# Mutations in a minibinder against a winged helix DNA-binding protein

The target was a winged helix DNA-binding protein from Oxalobacteraceae.

Target sequence: MPTILPDQLLSQLTAALTHASRAYRAAADKVAADYGLSQATGLPVLVISRFGDSGVRPGILAETLSLEASSLVRVVDHLIESGLLERQEDPNDRRAKILRLTDEGQKTATLMDQALTPFRRKLFGQFDAPDVEACLRVLGGLPAAIANIAATGAADDNARQDTAAERKRA

Starting binder sequence: SSDLEEELKGLTKEELIEKTKEYGKIFLIDNEEIIENFIDSVKKAAKELSEDDFKEYIKTAIKALMSFVKLVLL

Here is the predicted structure of the unmutated complex.
Amino acid sequence: MPTILPDQLLSQLTAALTHASRAYRAAADKVAADYGLSQATGLPVLVISRFGDSGVRPGILAETLSLEASSLVRVVDHLIESGLLERQEDPNDRRAKILRLTDEGQKTATLMDQALTPFRRKLFGQFDAPDVEACLRVLGGLPAAIANIAATGAADDNARQDTAAERKRA
Amino acid sequence: SSDLEEELKGLTKEELIEKTKEYGKIFLIDNEEIIENFIDSVKKAAKELSEDDFKEYIKTAIKALMSFVKLVLL
């Protein structure tokens, strides 16, 4: 049974998500820069590292980073020129390319995570552990919850279309 | 994206579940409880939705995972 929450709380929470994401990103980028890590390098390298040895197709990477294709090309070219990234042919589709971190790229991902660890600890250490854990449970549940709404919305739209057609007969 | 649509093209419900599980593990920060809850939600949707509706559910879930990871990787 779904929890019923006050509309004001929901409005405040959604506004807070937007502002917190931007503020956190700006702070984390500054931490990375203080450790000598390029802002243009940091997030792409971390995202690619999550795919491990399997690597990632360029279109998936572009979508994950919210980049247009031309912007992704520039990021990828920069990372390759810096020795952090390499292209391979997809063994299952020779027309497709797979992007993987080099050994140096993986070292950079590790350094970025290490640089961010004390920052995260200092930032979230200001809050009670149960509150941080509850926040993570809500945020981690959002992908499935959003997908669930999209599926339910399609079913509701079909029902509304059927009801509208019935009303027009009257 | 076109690459995501291509990866999902022609997959059965079971294959879609496995692909989405892979993305969940990539993007949900190695938290076993959160990953298991996500996978349980995907399996429930697979039982309740038509094949076409489930494919749209999966596409939406993976796009949401992609957005989520940008917040938490930094």

All structures and outcomes here were computed, and none was checked by experiment.

Round 1. The starting binder, the first template, received isoleucine in place of Lys63 and lysine in place of Leu74. The modelled interface deteriorated. Ile63 only grazed target Glu63, against which the lysine had rested. The terminal Lys74 formed a salt bridge with target Asp29, but lost a backbone hydrogen bond to target Arg120 and lay near target Arg25, where repulsion may have offset the gain.

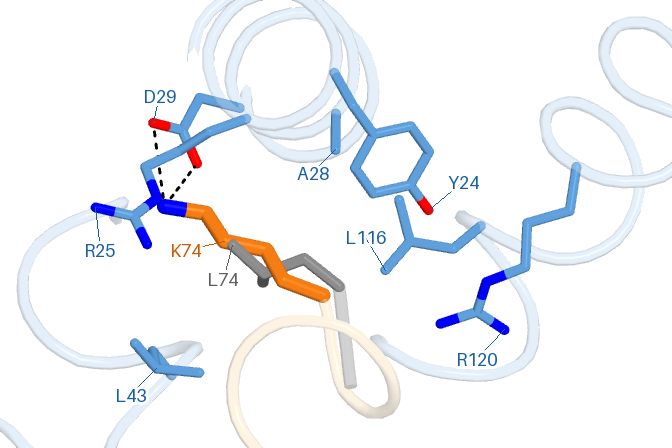
Lysine in place of Leu74 near target Arg25, Asp29 and Arg120, with the old side chain gray, the new one orange and target residues blue. These views use one predicted model apiece and draw its polar contacts as dashes; some don't hold up in repeat predictions, and the text doesn't count them.

Round 2. With serine in place of Glu7 and tyrosine in place of Ile26, the modelled interface deteriorated. Ser7 gave up a marginal contact with target Ile60. In helix 2, Tyr26 still met target Phe51 and kept its backbone hydrogen bond to target Arg50, but no longer packed against that arginine.

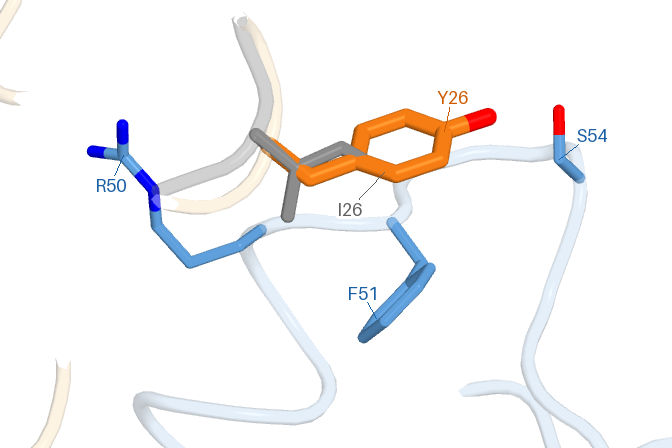
Tyrosine in place of Ile26, beside target Arg50 and Phe51.

Round 3. Methionine in place of Asp3 and arginine in place of the binder's Leu65 made the modelled interface deteriorate sharply. Met3 lost the aspartate's contact with target Arg57 and its hydrogen bond to the backbone of target Gly59, both suited to a carboxylate. Arg65 gained a hydrogen bond to the backbone of target Gly140, but brought charge to a largely nonpolar patch.

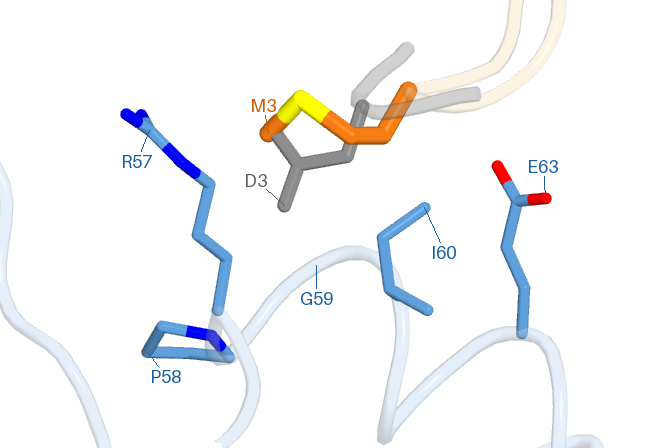
Methionine in place of Asp3, near target Arg57, Gly59 and Ile60.

Round 4. Helix 4 received tryptophan in place of Tyr57 and arginine in place of Lys63, and the modelled interface improved. Trp57 stayed against target Ala147, exchanged target Ala151 for Ala144, and hydrogen-bonded to target Asn148. Arg63 turned simple contact with target Glu63 into a salt bridge. Either polar interaction could have helped, and both mutations entered the template.

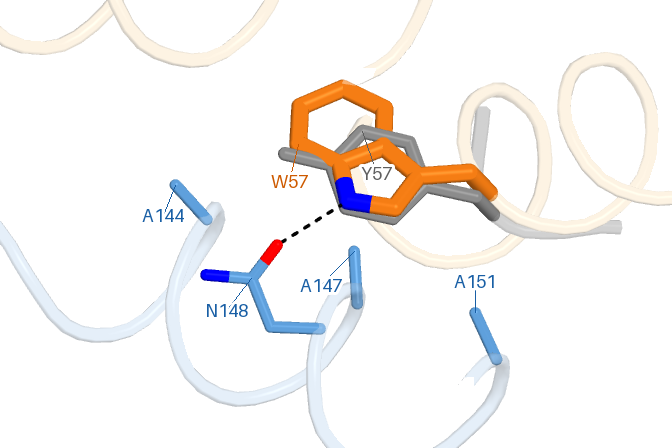
Tryptophan in place of Tyr57, by target Ala144, Ala147 and Asn148.

Round 5. With arginine in place of Asn37 and phenylalanine in place of Val72, the modelled interface improved. Neither original residue had touched the target consistently. Phe72 lay against target Leu139 and Gly140, where glycine's lack of a side chain plausibly left room for a ring. Arg37 packed against target Arg137 despite their like charges. Both mutations joined the template, their separate effects unknown.

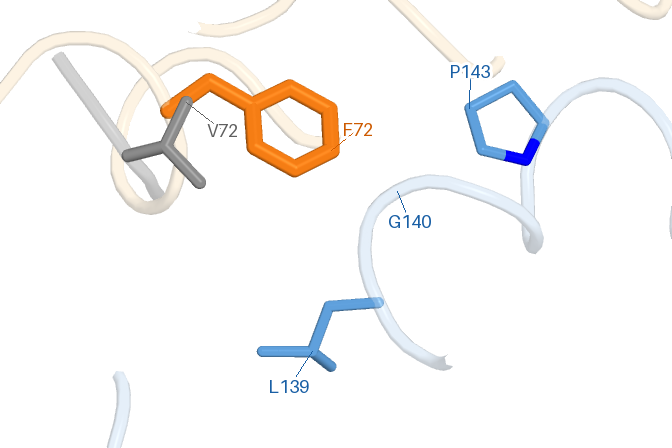
Phenylalanine in place of Val72, near target Leu139 and Gly140.

Round 6. Leucine went in place of Ile29 and glycine in place of Leu73. The modelled interface deteriorated. Leu29 left target Leu136, while Gly73 lost the leucine's packing against target Val47 and Arg50 and its backbone hydrogen bond to target Arg120. Glycine may also have loosened the end of helix 4.

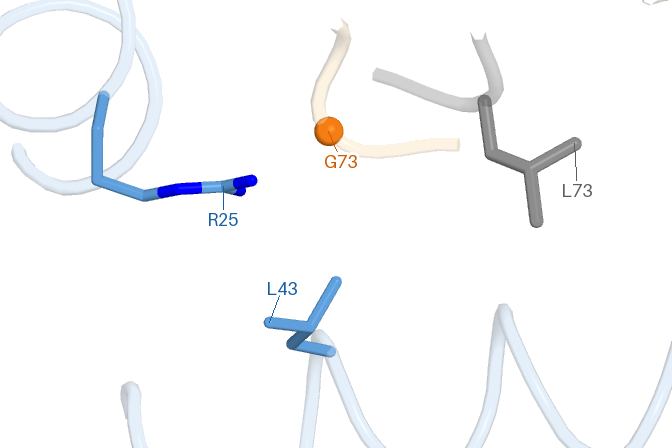
Glycine in place of Leu73 near target Arg25 and Leu43, with the old binder overlaid on the new pose.

Round 7. When phenylalanine in place of Leu28 accompanied glycine in place of Leu73, the modelled interface deteriorated. Phe28 settled against target Gly140, but position 73 again lost its hold, and binder Lys25 and Ile26 lost their backbone hydrogen bonds to target Arg50. Two setbacks sharing this glycine suggested that Leu73 mattered.

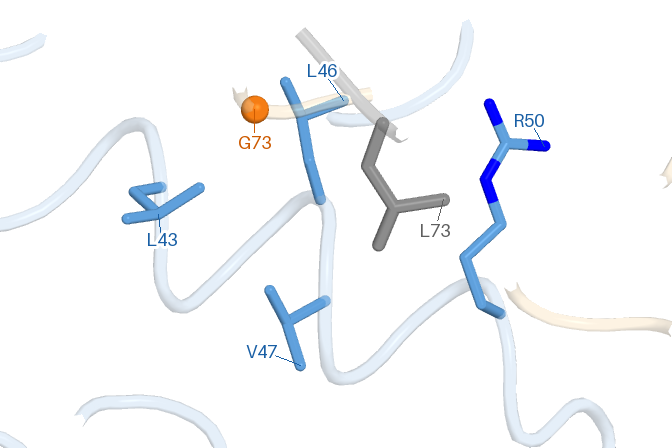
Glycine in place of Leu73, beside target Leu43, Val47 and Arg50.

Round 8. The mutations were serine in place of Asp3 and arginine in place of Phe68, and the modelled interface deteriorated greatly. Ser3 retained only packing against target Gly59. Phe68 had rested on target Leu142, Pro143 and Ile146, a hydrophobic surface that the charged Arg68 scarcely engaged.

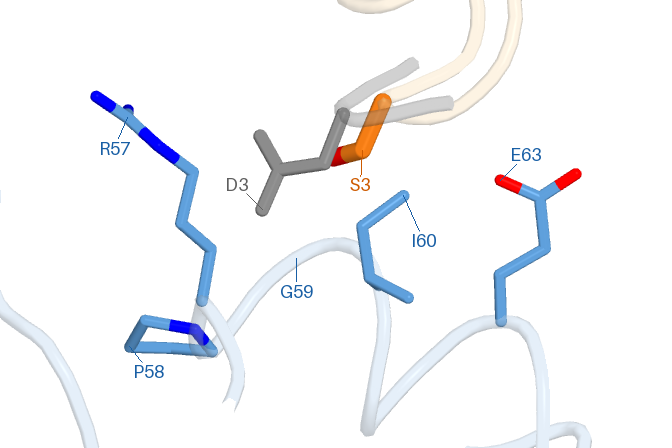
Serine in place of Asp3, near target Arg57, Gly59 and Ile60.

Round 9. Tyrosine in place of Ile26, with valine in place of Phe72, caused the modelled interface to deteriorate. Tyr26 again lost packing against target Arg50. The smaller Val72 withdrew from target Leu139 and Gly140, and binder Phe68 moved onto them from its own patch, suggesting that the two rings had covered adjoining surfaces.

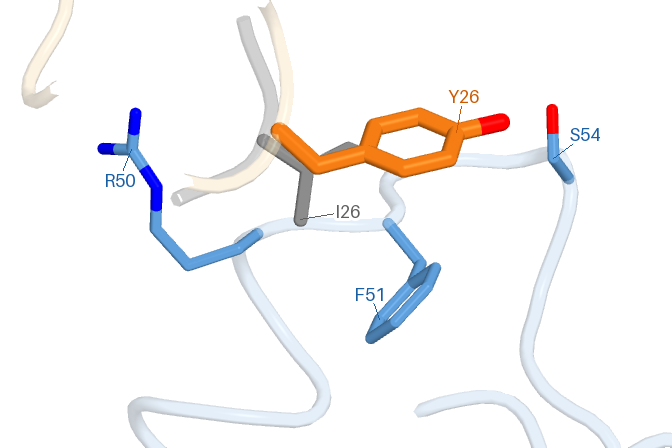
Tyrosine in place of Ile26, with target Arg50, Phe51 and Ser54.

Round 10. The template received threonine in place of Glu6 and valine in place of Ala61. The modelled interface deteriorated severely. Position 6 remained at the fringe of target Arg57. Val61 gained packing against target Ala147, yet binder Phe38 left target Ala144 and binder Asp30 lost its salt bridge to target Arg50. The added bulk may have disturbed the fit between helices.

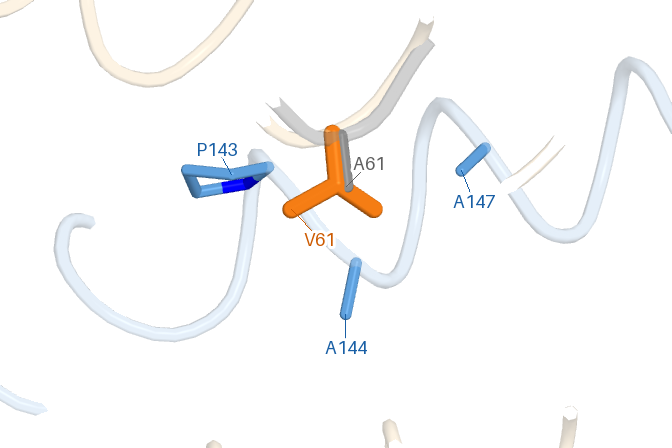
Valine in place of Ala61, by target Pro143, Ala144 and Ala147.

Round 11. With phenylalanine in place of Ile26 and lysine in place of Phe68, the modelled interface deteriorated sharply. Phe26 kept target Phe51 but lost both packing and hydrogen bonding to target Arg50. Lys68 merely brushed target Leu139 and Gly140, and was probably a poor substitute for a ring on nonpolar ground.

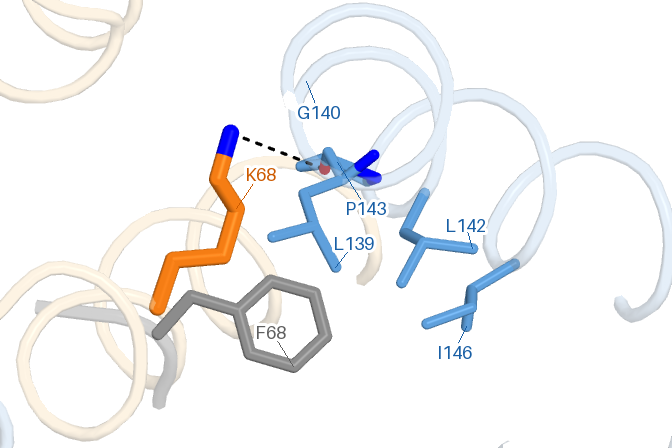
Lysine in place of Phe68, near target Leu142, Pro143 and Ile146.

Round 12. Glutamine in place of Ile26 was paired with arginine in place of Phe68, and the modelled interface deteriorated greatly. Gln26 held only the backbone hydrogen bond to target Arg50, while Arg68 met target Gly140 instead of the phenylalanine's patch. Both mutations had traded hydrophobic packing for polarity.

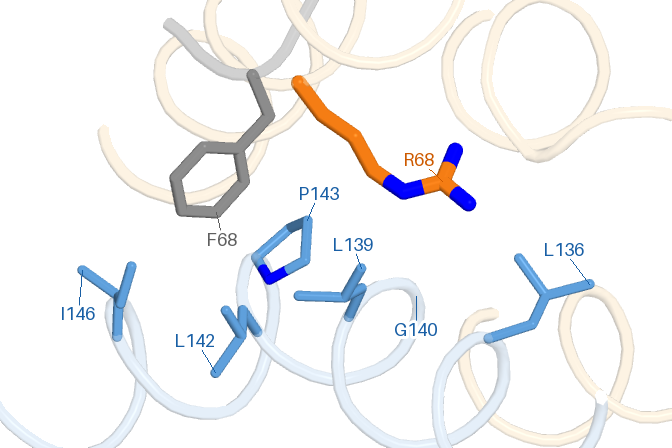
Arginine in place of Phe68, near target Gly140, Pro143 and Ile146.

Round 13. Phenylalanine went in place of Glu7 and isoleucine in place of Ala61. The modelled interface deteriorated steeply. Phe7 lost touch with target Ile60. Ile61 packed against target Pro143, Ala144 and Ala147, but binder Asp30 lost its salt bridge, as in round 10. A larger residue at 61 seemed to gain local contact at a cost elsewhere.

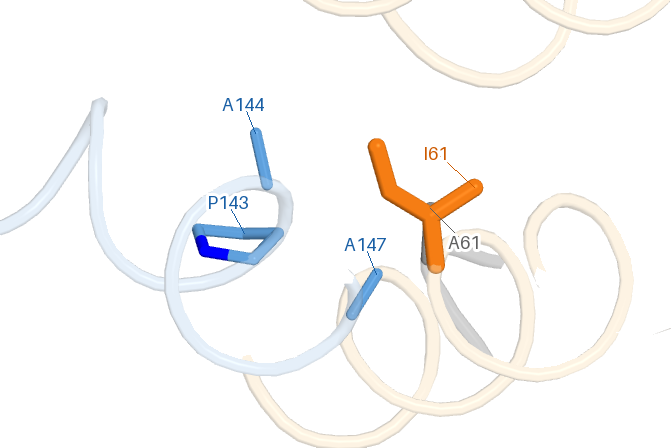
Isoleucine in place of Ala61, by target Pro143, Ala144 and Ala147.

Round 14. Isoleucine in place of Glu7 and glutamate in place of Ile26 made the modelled interface deteriorate severely. Ile7 kept target Ile60 and added target Arg57. Despite its complementary charge, Glu26 formed no salt bridge with target Arg50 and lost the packing there, suggesting that shape counted for more than charge.

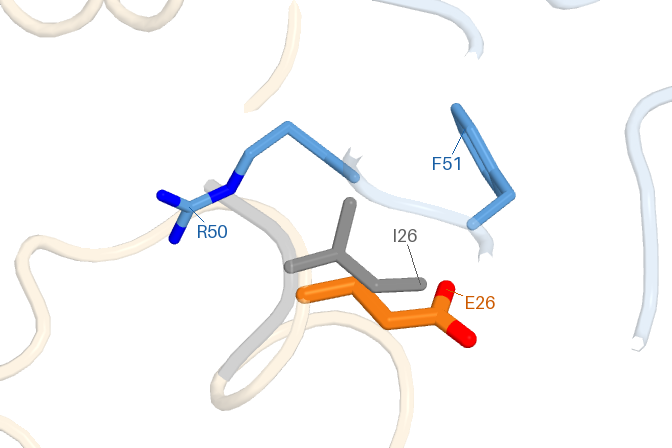
Glutamate in place of Ile26, beside target Arg50 and Phe51.

Round 15. Valine in place of Leu4 and leucine in place of Phe27 left the modelled interface essentially unchanged. Val4 shifted from target Ile60 to Glu63, gaining a backbone hydrogen bond. Leu27 lost target Thr64 but kept target Phe51, which perhaps preserved enough hydrophobic contact. Neither mutation was retained.

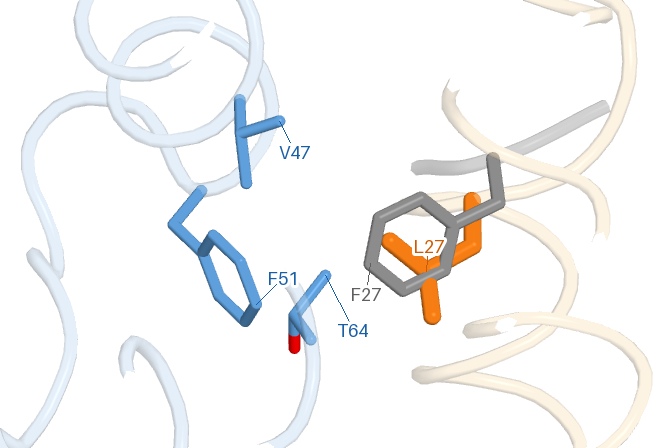
Leucine in place of Phe27, near target Phe51 and Thr64.

Round 16. With histidine in place of Phe27 and alanine in place of Asp30, the modelled interface deteriorated greatly. The more polar His27 only skimmed target Phe51 and Thr64, where phenylalanine had packed, and Ala30 could not maintain the loop's salt bridge to target Arg50.

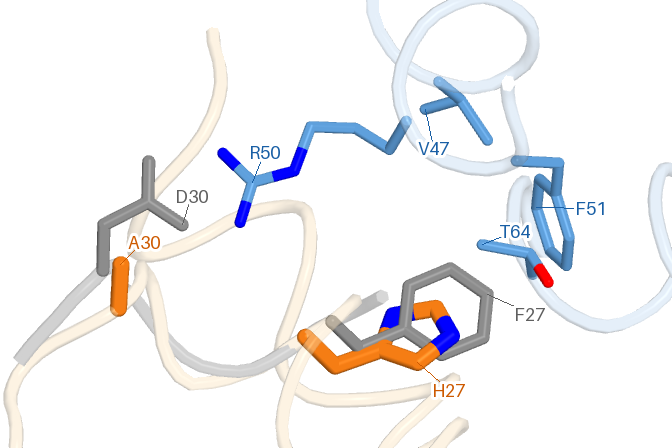
Histidine in place of Phe27 and alanine in place of Asp30, near target Arg50, Phe51 and Thr64.

Round 17. Helix 1 received glutamine in place of Glu6 and methionine in place of Glu7. The modelled interface deteriorated. Gln6 remained marginal at target Arg57, and Met7 loosened the contact with target Ile60. These small changes explained little, though removing negative charge near the arginine may have contributed.

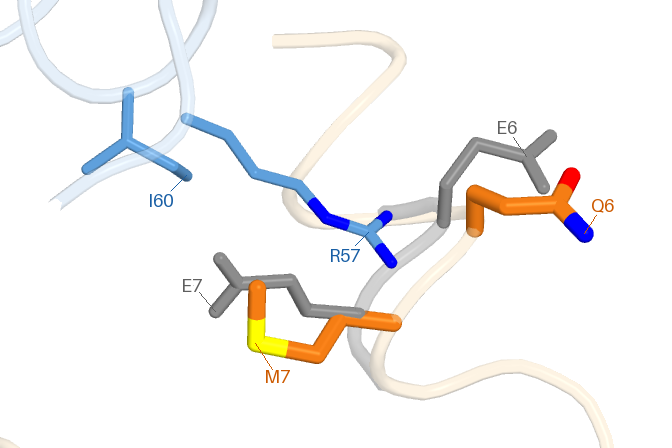
Glutamine in place of Glu6 and methionine in place of Glu7, by target Arg57 and Ile60.

Round 18. Leucine was put in place of both Asp30 and Lys70, and the modelled interface deteriorated sharply. Leu70 kept the packing against target Arg25 and Leu43 while removing a like-charge pairing. Leu30, however, exchanged the salt bridge to target Arg50 for contact with target Leu136, possibly outweighing that relief.

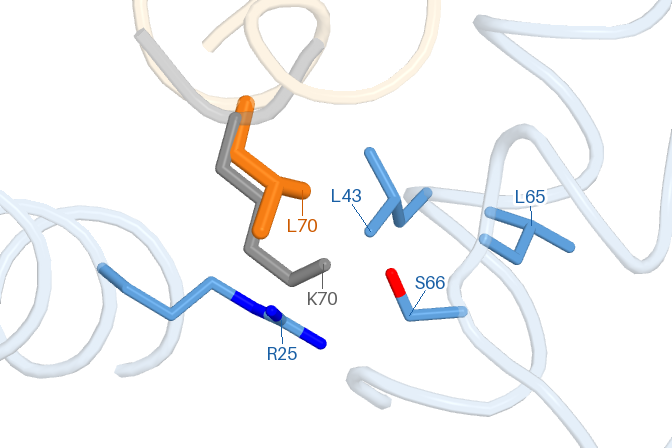
Leucine in place of Lys70, beside target Arg25 and Leu43.

The best design was the template from round 5, which carried Arg37, Trp57, Arg63 and Phe72. Its modelled interface improved on the starting one and was predicted with confidence.

Final binder sequence: SSDLEEELKGLTKEELIEKTKEYGKIFLIDNEEIIERFIDSVKKAAKELSEDDFKEWIKTAIRALMSFVKLFLL

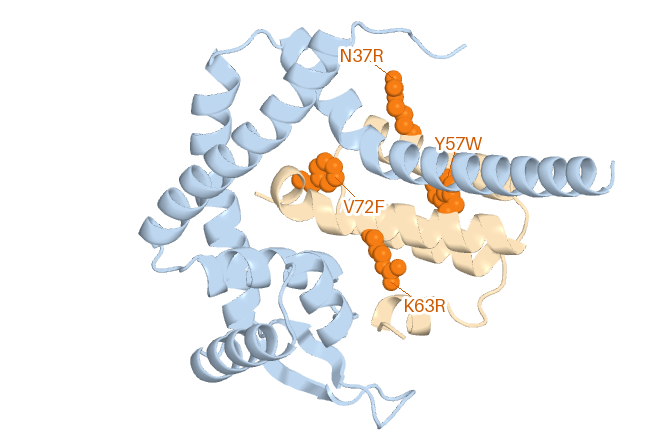
The final complex, with the target pale blue, the binder pale orange and side chains that differ from the start as orange spheres.

Because mutations came in pairs, preferences at single positions remained inferences. The predictions favored a hydrophobic face on binder helix 4, with Phe68 and Phe72 covering the target from Leu139 to Ile146 and Leu73 against target Val47 and Arg50. They also favored Trp57 hydrogen-bonded to target Asn148 and Arg63 paired with target Glu63, while Arg37 was at least tolerated. Around target Arg50 and Phe51, the preferred binder offered isoleucine at 26, a hydrophobic residue at 27 and a salt-bridging aspartate at 30. Near target Arg57 and Ile60, it kept acidic residues at 3 and 7.

The predictions disfavored designs with positive charge at binder positions 65, 68 or 74, glycine at 73, aromatic or polar residues at 26, or branched side chains in place of Ala61. Every design reported above to have lost the salt bridge to target Arg50 fared far worse in the models, whatever packing it gained.